# Redesigning a minibinder against a Nudix phosphohydrolase

The target is a MutT/Nudix family phosphohydrolase from the Microgenomates group: MRTGNRASAVIIKDGQILLIHRKKDGHEYWVFPGGGVEDYETPEETMVREIKEETNQTILSFKPLFNEAFEVNGNGLRHNYFYSCQIDGAELLLTGEEASKQSEHDWYNPEWVELSEFPALEVLPERAKDKILAILKQ

The starting minibinder has 63 residues: NSSLKINGDGRLVPDEQRKIRKHFRAALRQKNFPKAIRILKVLAENDKALFRELLPEFLAAVQ

This is the structural model for those sequences.
Amino acid sequence: MRTGNRASAVIIKDGQILLIHRKKDGHEYWVFPGGGVEDYETPEETMVREIKEETNQTILSFKPLFNEAFEVNGNGLRHNYFYSCQIDGAELLLTGEEASKQSEHDWYNPEWVELSEFPALEVLPERAKDKILAILKQ
Amino acid sequence: NSSLKINGDGRLVPDEQRKIRKHFRAALRQKNFPKAIRILKVLAENDKALFRELLPEFLAAVQ
């Protein structure tokens, strides 16, 4: 964990949202593609790197959407930065080292999810899911 | 704030070393030299041995 900050992508295309489907220790849920911001990265650089590694997508453009502030054990404020992203539409693949880290107890895979199904899924963080649902109603 | 994990010999822990090599080399392949420079600065402060290992790769990439 670098700065404790995270960068996450909201990618919507053709009525679908790109998520990471996770099965970890018997628990099934979805998360937004992204990851921890390194000391030597901007949040945008983290997002570009993580999206390529997790989904094989190249980000063509992005805009800030919101951030979720949180505190880690009294060590100051941390942020999860969310961006709306346009991508090249390459075939979804889990690439490189991320593909080699799969196990029966910690599995994940990129997945296009129909926006009609999105509200029913356990998508984390829940507050971010709720904000995205609110944005989609506008 | 830096949260880099450093062991007692003035080196990053092995997992951090592996990750930073990967990110550094990816930055060079993508010609993101500003990021590569930021990585070298972090190494100069936190792991001089790894700095010395990676600096030649940067110099070769920028010619």
């Amino acid at each position: 964990m670098r700065t404790g900050n995270r960068a996450s992508a909201v990618i919507i295309k053709d009525g679908q949202i790109l998520l990471i489907h996770r099965k970890k220790d018997g628990h099934e849920y979805w998360v937004f593609p992204g990851g921890g911001v390194e000391d030597y990265e901007t949040p945008e650089e983290t997002m570009v790197r993580e999206i390529k590694e997790e989904t094989n997508q190249t980000i063509l453009s992005f805009k800030p959407l919101f951030n979720e502030a949180f505190e880690v054990n009294g060590n100051g404020l941390r942020h999860n930065y969310f961006y709306s992203c346009q991508i090249d539409g390459a075939e979804l693949l889990l690439t490189g080292e991320e593909a080699s880290k799969q196990s029966e107890h910690d599995w994940y895979n990129p997945e296009w999810v129909e926006l009609s199904e999105f509200p029913a899924l356990e998508v984390l963080p829940e507050r971010a899911k709720d904000k995205i649902l609110a944005i989609l109603k506008q | 704030n830096s949260s880099l994990k450093i062991n007692g010999d003035g080196r990053l822990v092995p997992d951090e070393q592996r990750k930073i090599r990967k990110h550094f080399r990816a930055a060079l392949r993508q010609k993101n030299f500003p990021k590569a420079i930021r990585i070298l600065k972090v190494l100069a402060e936190n792991d001089k041995a790894l700095f010395r290992e990676l600096l030649p790769e940067f110099l070769a990439a920028v010619q």

The site is mostly acidic. Target loops supply Met1, Arg2, Glu38, Asp39, Tyr40 and Glu41, while target helices add Glu45, Arg49, Glu53 and Glu97. The binder faces them with its loops and two helices rich in lysine and arginine.

All structures and binding effects here are computed, not measured. Each mutant is compared with its parent, the best design so far. Residues belong to the binder unless marked as the target's.

## Ile39Val

Does Ile39Val leave binding intact? Yes, and it is predicted to improve it. Position 39, in helix 2, rests against target Tyr40 with either side chain. Valine is one carbon smaller and may fit the ring more comfortably, though the contacts themselves show no difference. The change is kept.

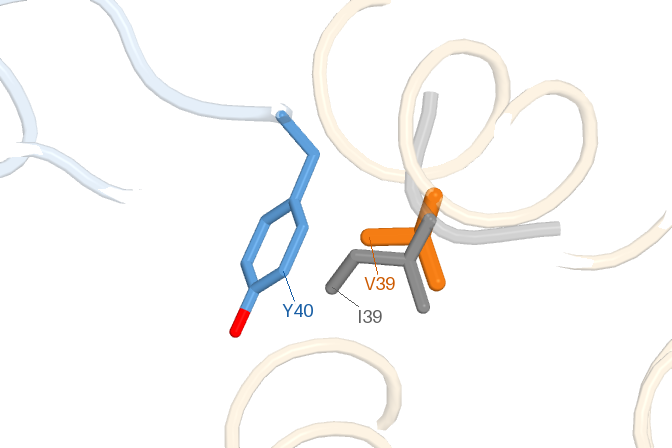
Ile39Val beside target Tyr40, with the old side chain gray, the new one orange and the target blue. These views use one predicted model apiece and draw its polar contacts as dashes; the text goes by what most predictions agree on, which may be fewer bonds.

## Lys35Tyr

What should we expect from Lys35Tyr? Likely better binding than the parent's. In helix 2, Lys35 forms a salt bridge with target Glu41 but sits near the positive target Arg49. Tyrosine keeps the packing against target Tyr40, Glu41 and Glu45 and hydrogen-bonds to that same Glu41, probably with less repulsion. Elsewhere, Leu4 and Val42 gain contact with target Asp39, while Asn32 loses its hydrogen bond to target Glu45. This becomes the parent.

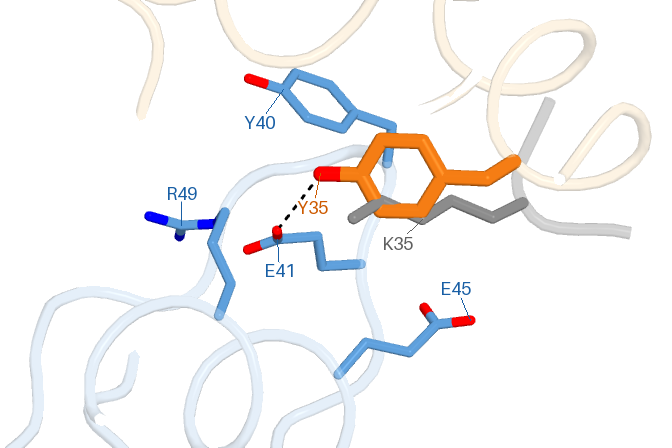
Lys35Tyr among target Tyr40, Glu41, Glu45 and Arg49.

## Tyr35Phe

If we make Tyr35Phe, do we lose affinity? Yes, predicted affinity falls sharply. Phenylalanine covers the same residues but cannot hydrogen-bond to target Glu41, and Val42 also slips off target Tyr40. Since only a hydroxyl is removed, that group appears to matter greatly among these carboxylates. Tyr35 stays.

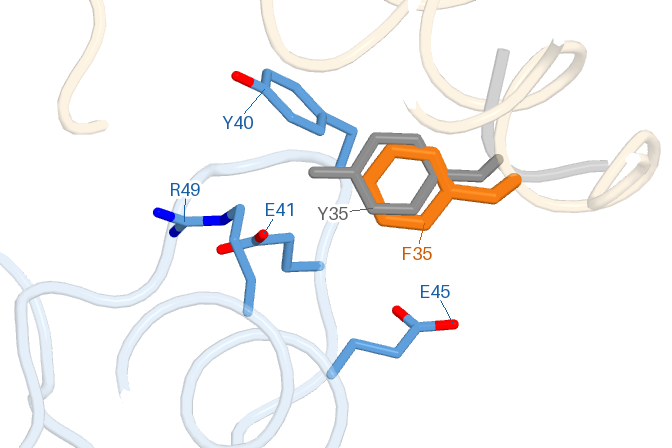
Tyr35Phe with target Tyr40, Glu41, Glu45 and Arg49.

## Lys22Asp/Val39Phe

Does binding survive Lys22Asp/Val39Phe? No, it is predicted to suffer badly, and the mutant cannot be placed reliably on the target. In the parent, Lys22 of helix 1 pairs with target Glu53 and Glu97, which would probably repel aspartate. Phenylalanine at 39 may also crowd target Tyr40. Either could be responsible, and neither is kept.

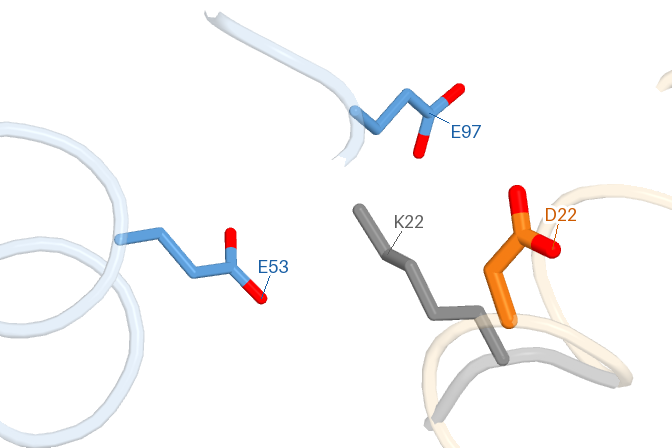
Lys22Asp near target Glu53 and Glu97.

## Ser3Leu

How should Ser3Leu compare with the parent? Binding is likely impaired. Ser3, in the N-terminal loop, hydrogen-bonds to target Asp39 through its backbone and side chain. Leucine instead leans on target Thr3 and Gly4, and Leu4 and Val42 lose touch with target Asp39. The new packing apparently fails to repay those losses, so serine stays.

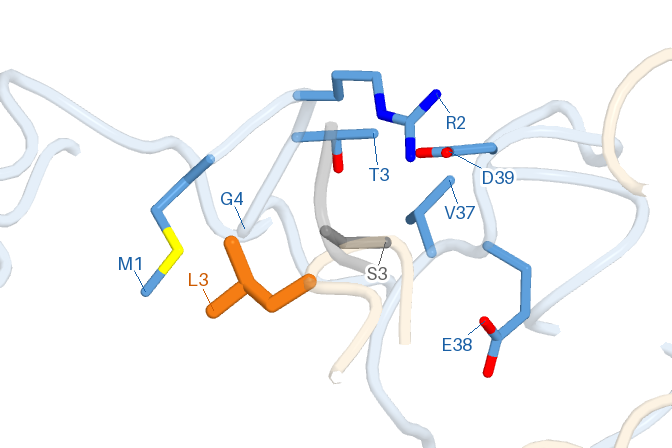
Ser3Leu with nearby target residues, including Thr3, Gly4 and Asp39.

## Ser3Asp/Leu4Val/Glu16Gln

Does Ser3Asp/Leu4Val/Glu16Gln cost affinity? Yes, a great deal in the prediction, which finds no dependable binding arrangement. Aspartate would put a negative charge where Ser3 bonds to target Asp39, and valine shortens the loop side chain resting on that residue. Glutamine in helix 1 should ease Glu16's repulsion from target Glu38, but its own effect cannot be separated. All three are dropped.

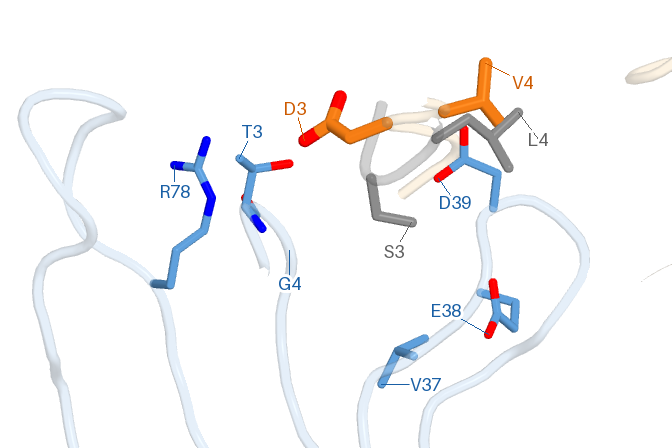
Ser3Asp and Leu4Val laid onto the parent's pose, near target Thr3, Gly4, Glu38 and Asp39.

## Tyr35Asn

Does Tyr35Asn leave binding intact? No, modelled binding is far weaker, with no trustworthy placement. Asparagine can form hydrogen bonds, but it is probably too short to replace a ring that lies across target Tyr40, Glu41 and Glu45. The parent stands.

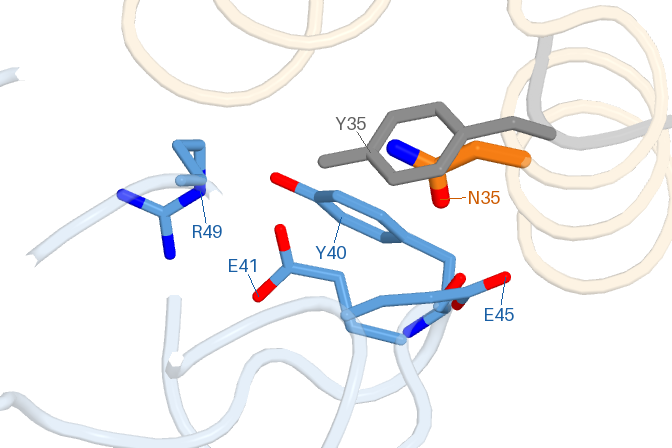
Tyr35Asn near target Tyr40, Glu41, Glu45 and Arg49.

## Lys19Thr

What is the expected outcome of Lys19Thr? Likely much poorer binding. Lys19, in helix 1, lies along target Glu38 and forms a salt bridge with it, despite the nearby positive target Arg2. With threonine, the binder adopts a different pose in which residue 19 only grazes target Leu94 and Thr95. The lysine may therefore help set the binder's orientation, and it is retained.

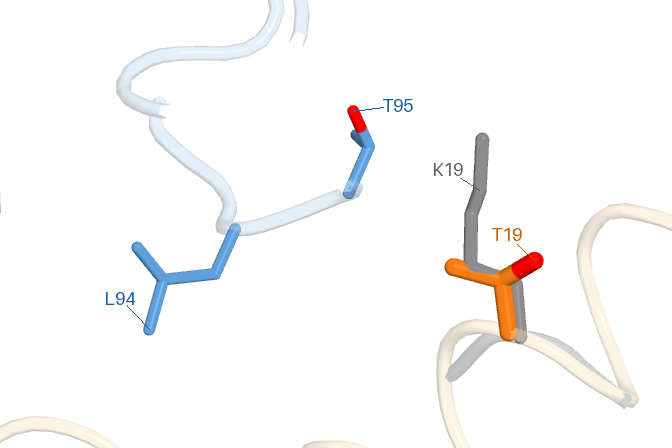
Lys19Thr near target Leu94 and Thr95, with the parent laid onto the new pose.

## Lys22Arg/Val42Thr

If we make Lys22Arg/Val42Thr, do we lose affinity? Yes, computed affinity falls. Arginine preserves the salt bridges to target Glu53 and Glu97 and adds packing against the latter. In helix 2, Val42 sits against target Asp39 and Tyr40, whereas the more polar threonine hardly reaches the ring. That lost packing is a plausible cause, but arginine may contribute. Neither is kept.

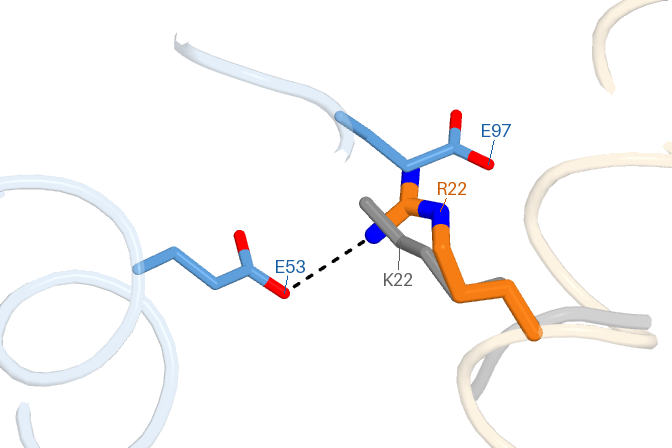
Lys22Arg beside target Glu53 and Glu97.

## Ile20Val/Gln30Glu

Does binding hold up with Ile20Val/Gln30Glu? Yes, and the prediction improves. Both positions are in helix 1. Residue 20 touches target Tyr40 before and after, while residue 30 makes no lasting target contact in either form. A smaller neighbor may again suit the ring, but the contacts do not explain the gain or assign it to one change. Both carry forward.

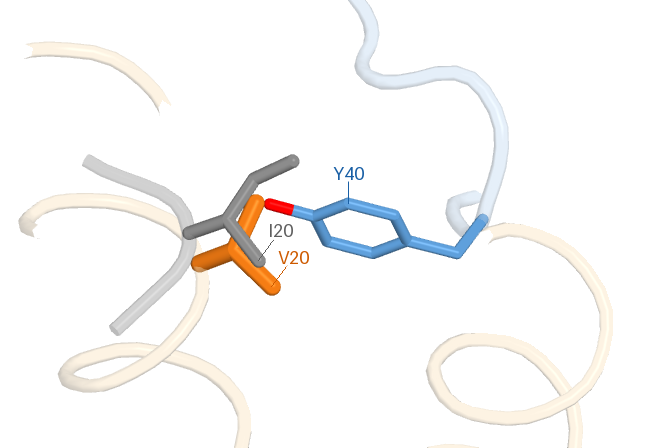
Ile20Val beside target Tyr40.

## Arg38Gln/Val42Phe

How is Arg38Gln/Val42Phe expected to fare? Far worse than the parent, with no convincing bound structure. Arg38, in helix 2, lies against target Tyr40, hydrogen-bonds to its backbone and pairs with target Glu45. Glutamine lacks that charge and reach, while phenylalanine may be too bulky for Val42's place against target Asp39 and Tyr40. The pair is discarded.

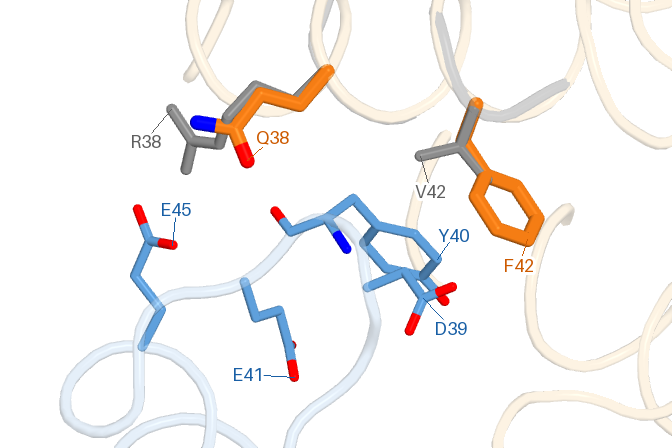
Arg38Gln/Val42Phe laid onto the parent's pose, with target Asp39, Tyr40, Glu41 and Glu45.

## Leu4Ala/Lys5Ala/Asn32His

Do we give up affinity with Leu4Ala/Lys5Ala/Asn32His? No, we are predicted to gain it. In the loop between the helices, His32 hydrogen-bonds to target Glu45, where the parent's asparagine has no stable contact.

The N-terminal loop also switches partners. Ala4 gives up leucine's packing against target Asp39, and Ser2 and Ser3 lose their hydrogen bonds to it. Ala5, unlike the lysine it replaces, settles against target Met1, joined by Ser2, Leu12 and Asn46. The gain could come from covering this hydrophobic methionine, from the histidine, or from both. All three changes enter the parent.

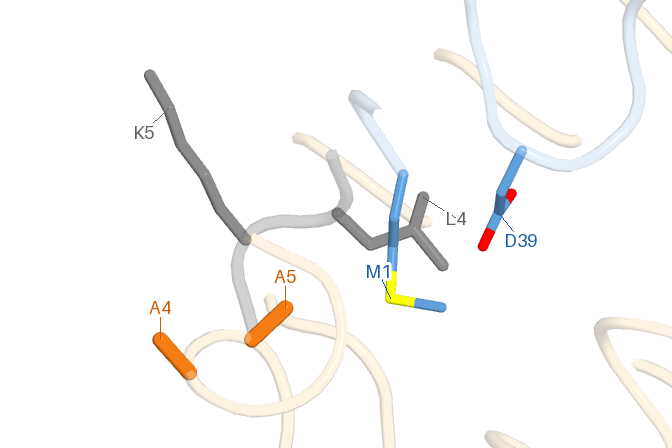
Leu4Ala and Lys5Ala with target Met1 and Asp39.

## Leu12Gly/Lys19Asp/Lys22Met

Does Leu12Gly/Lys19Asp/Lys22Met leave binding intact? No, predicted binding drops steeply and the binder's position becomes uncertain. Glycine removes a loop side chain that touches target Met1. Aspartate reverses the charge facing target Glu38, and methionine cannot form salt bridges with target Glu53 and Glu97. Any of these could hurt, and none is kept.

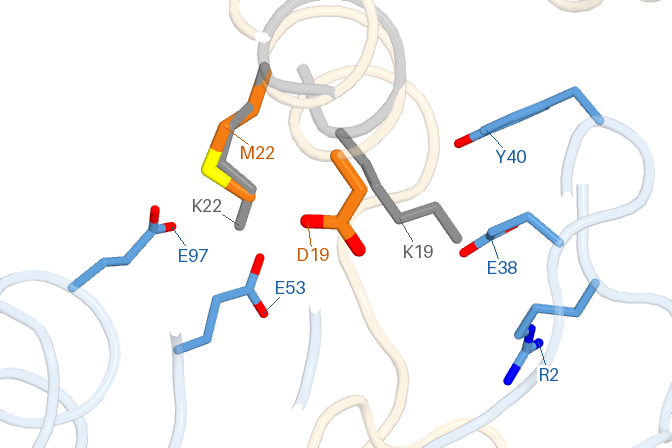
Lys19Asp and Lys22Met near target Arg2, Glu38, Tyr40, Glu53 and Glu97.

## Asp9Asn/Val20Ile/Val39Ile

What should Asp9Asn/Val20Ile/Val39Ile do to binding? It is expected to weaken it greatly. Loop residue 9 has no persistent target contact either way, and the restored isoleucines touch target Tyr40 as the valines do, so the contacts leave the drop unexplained. It agrees with the earlier preference for valine, although Asp9Asn could contribute. The parent is unchanged.

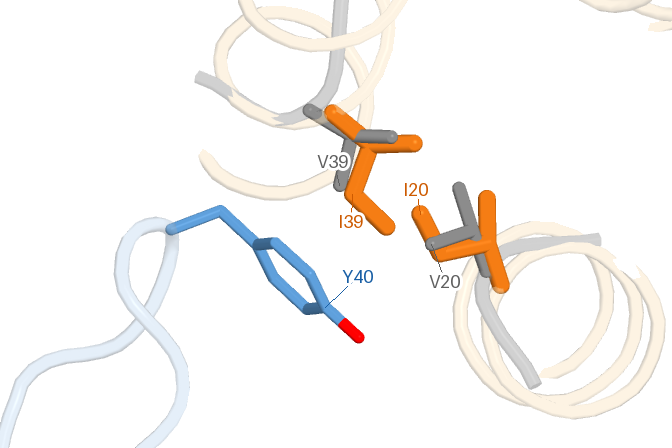
Val20Ile and Val39Ile around target Tyr40.

## Val20His/Val39Pro

If we make Val20His/Val39Pro, do we lose affinity? Yes, modelled affinity plunges, and no reliable complex emerges. The parent's valines offer target Tyr40 a compact, nonpolar surface. Histidine is larger and more polar, and proline, which lacks a backbone amide hydrogen, may distort helix 2. The valines stay.

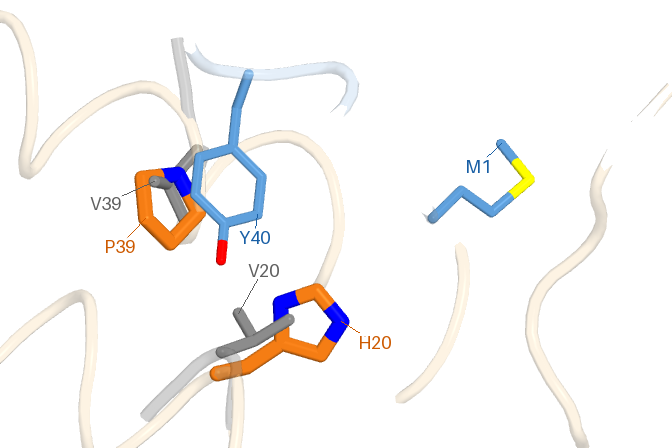
Val20His/Val39Pro with target Met1 and Tyr40.

## Lys19Arg/Lys22Gln

Is binding preserved with Lys19Arg/Lys22Gln? No, it is predicted to be severely impaired. Arg19 keeps the salt bridge to target Glu38 but now presses against the positive target Arg2. Neutral Gln22 only brushes target Glu53 and Glu97, the lysine's salt-bridge partners. Meanwhile His23 gains contact with target Glu38, and Ser2 leaves target Met1. The lost charge at 22 is a likely contributor, though it is not tested alone. Both lysines remain.

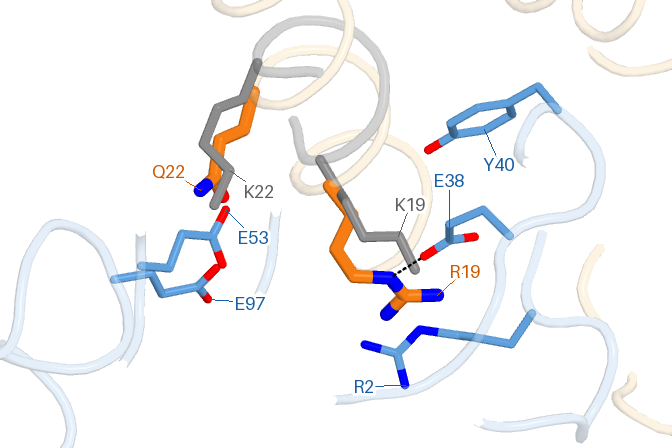
Lys19Arg/Lys22Gln among target Arg2, Glu38, Tyr40, Glu53 and Glu97.

## Tyr35Ser

Where should Tyr35Ser stand relative to the parent? Far below it in predicted binding, and without a well-defined pose. Serine keeps a hydroxyl but presumably holds it too near the backbone to reach target Glu41, and it has no ring to cover target Tyr40 and Glu45. Tyrosine is retained.

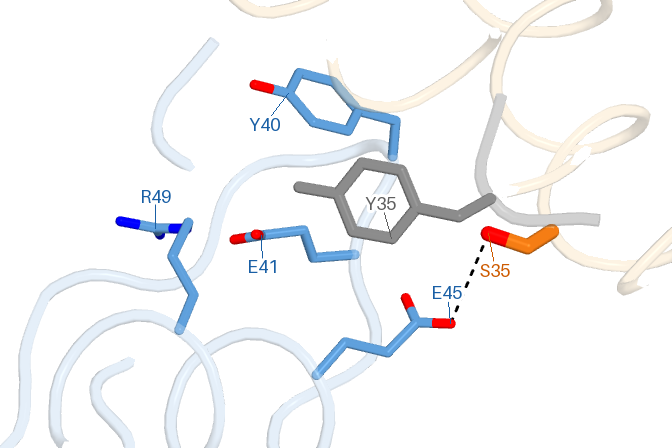
Tyr35Ser near target Tyr40, Glu41, Glu45 and Arg49.

## Val20Tyr/His23Lys/Val39Tyr

Does Val20Tyr/His23Lys/Val39Tyr cost affinity? Yes, the computed loss is large, and the binder finds no secure position. His23, in helix 1, both packs against and hydrogen-bonds to target Tyr40 and Arg49, and a lysine there could be repelled by the arginine. Replacing the valines with tyrosines probably crowds target Tyr40 too. These effects cannot be separated, and the mutant is set aside.

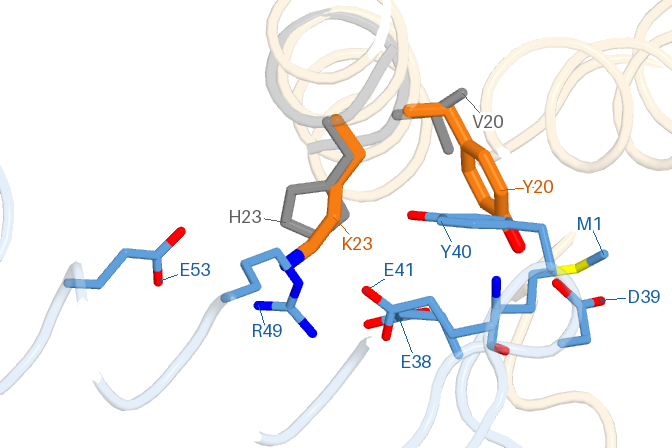
Val20Tyr and His23Lys laid onto the parent's pose, near target Glu38, Tyr40, Arg49 and Glu53.

## The resulting binder

The best design combines Leu4Ala/Lys5Ala/Ile20Val/Gln30Glu/Asn32His/Lys35Tyr/Ile39Val. It is predicted to bind far better than the starting design, and its interface is modelled with confidence.

Its sequence is: NSSAAINGDGRLVPDEQRKVRKHFRAALREKHFPYAIRVLKVLAENDKALFRELLPEFLAAVQ

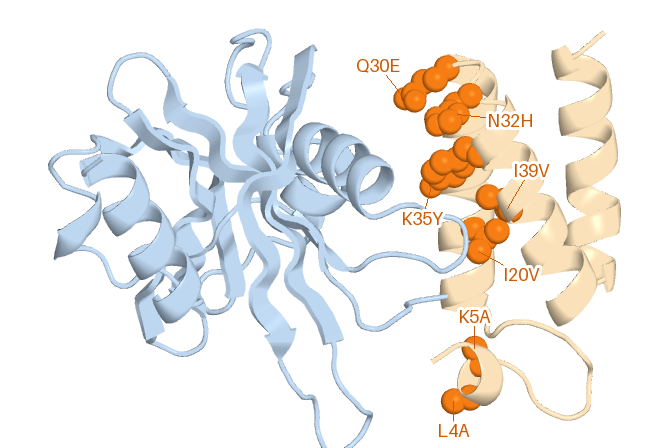
The whole final complex, with the target pale blue, the binder pale orange and side chains that differ from the start as orange spheres.

## What this target wants from a binder

The predictions favor a close fit around target Tyr40, built from small hydrophobic valines at 20, 39 and 42 together with His23, Tyr35 and Arg38. The evidence is clearest at 35, which seems to need both ring and hydroxyl, since phenylalanine, asparagine and serine each do far worse. Valine also beats isoleucine at 39 as a single change, while the other preferences here rest on combined changes.

Around that center, they favor positive charges facing target glutamates: Lys19 at target Glu38, Lys22 at target Glu53 and Glu97, and Arg38 at target Glu45. The loops look more adaptable, as the best design trades N-terminal contacts with target Asp39 for packing around target Met1 and adds a hydrogen bond from His32 to target Glu45.

The changes to avoid, by these predictions, are bulky replacements for the valines beside target Tyr40, proline at 39, neutral or acidic residues at 19 and 22, and the loss of either the ring or the hydroxyl of Tyr35.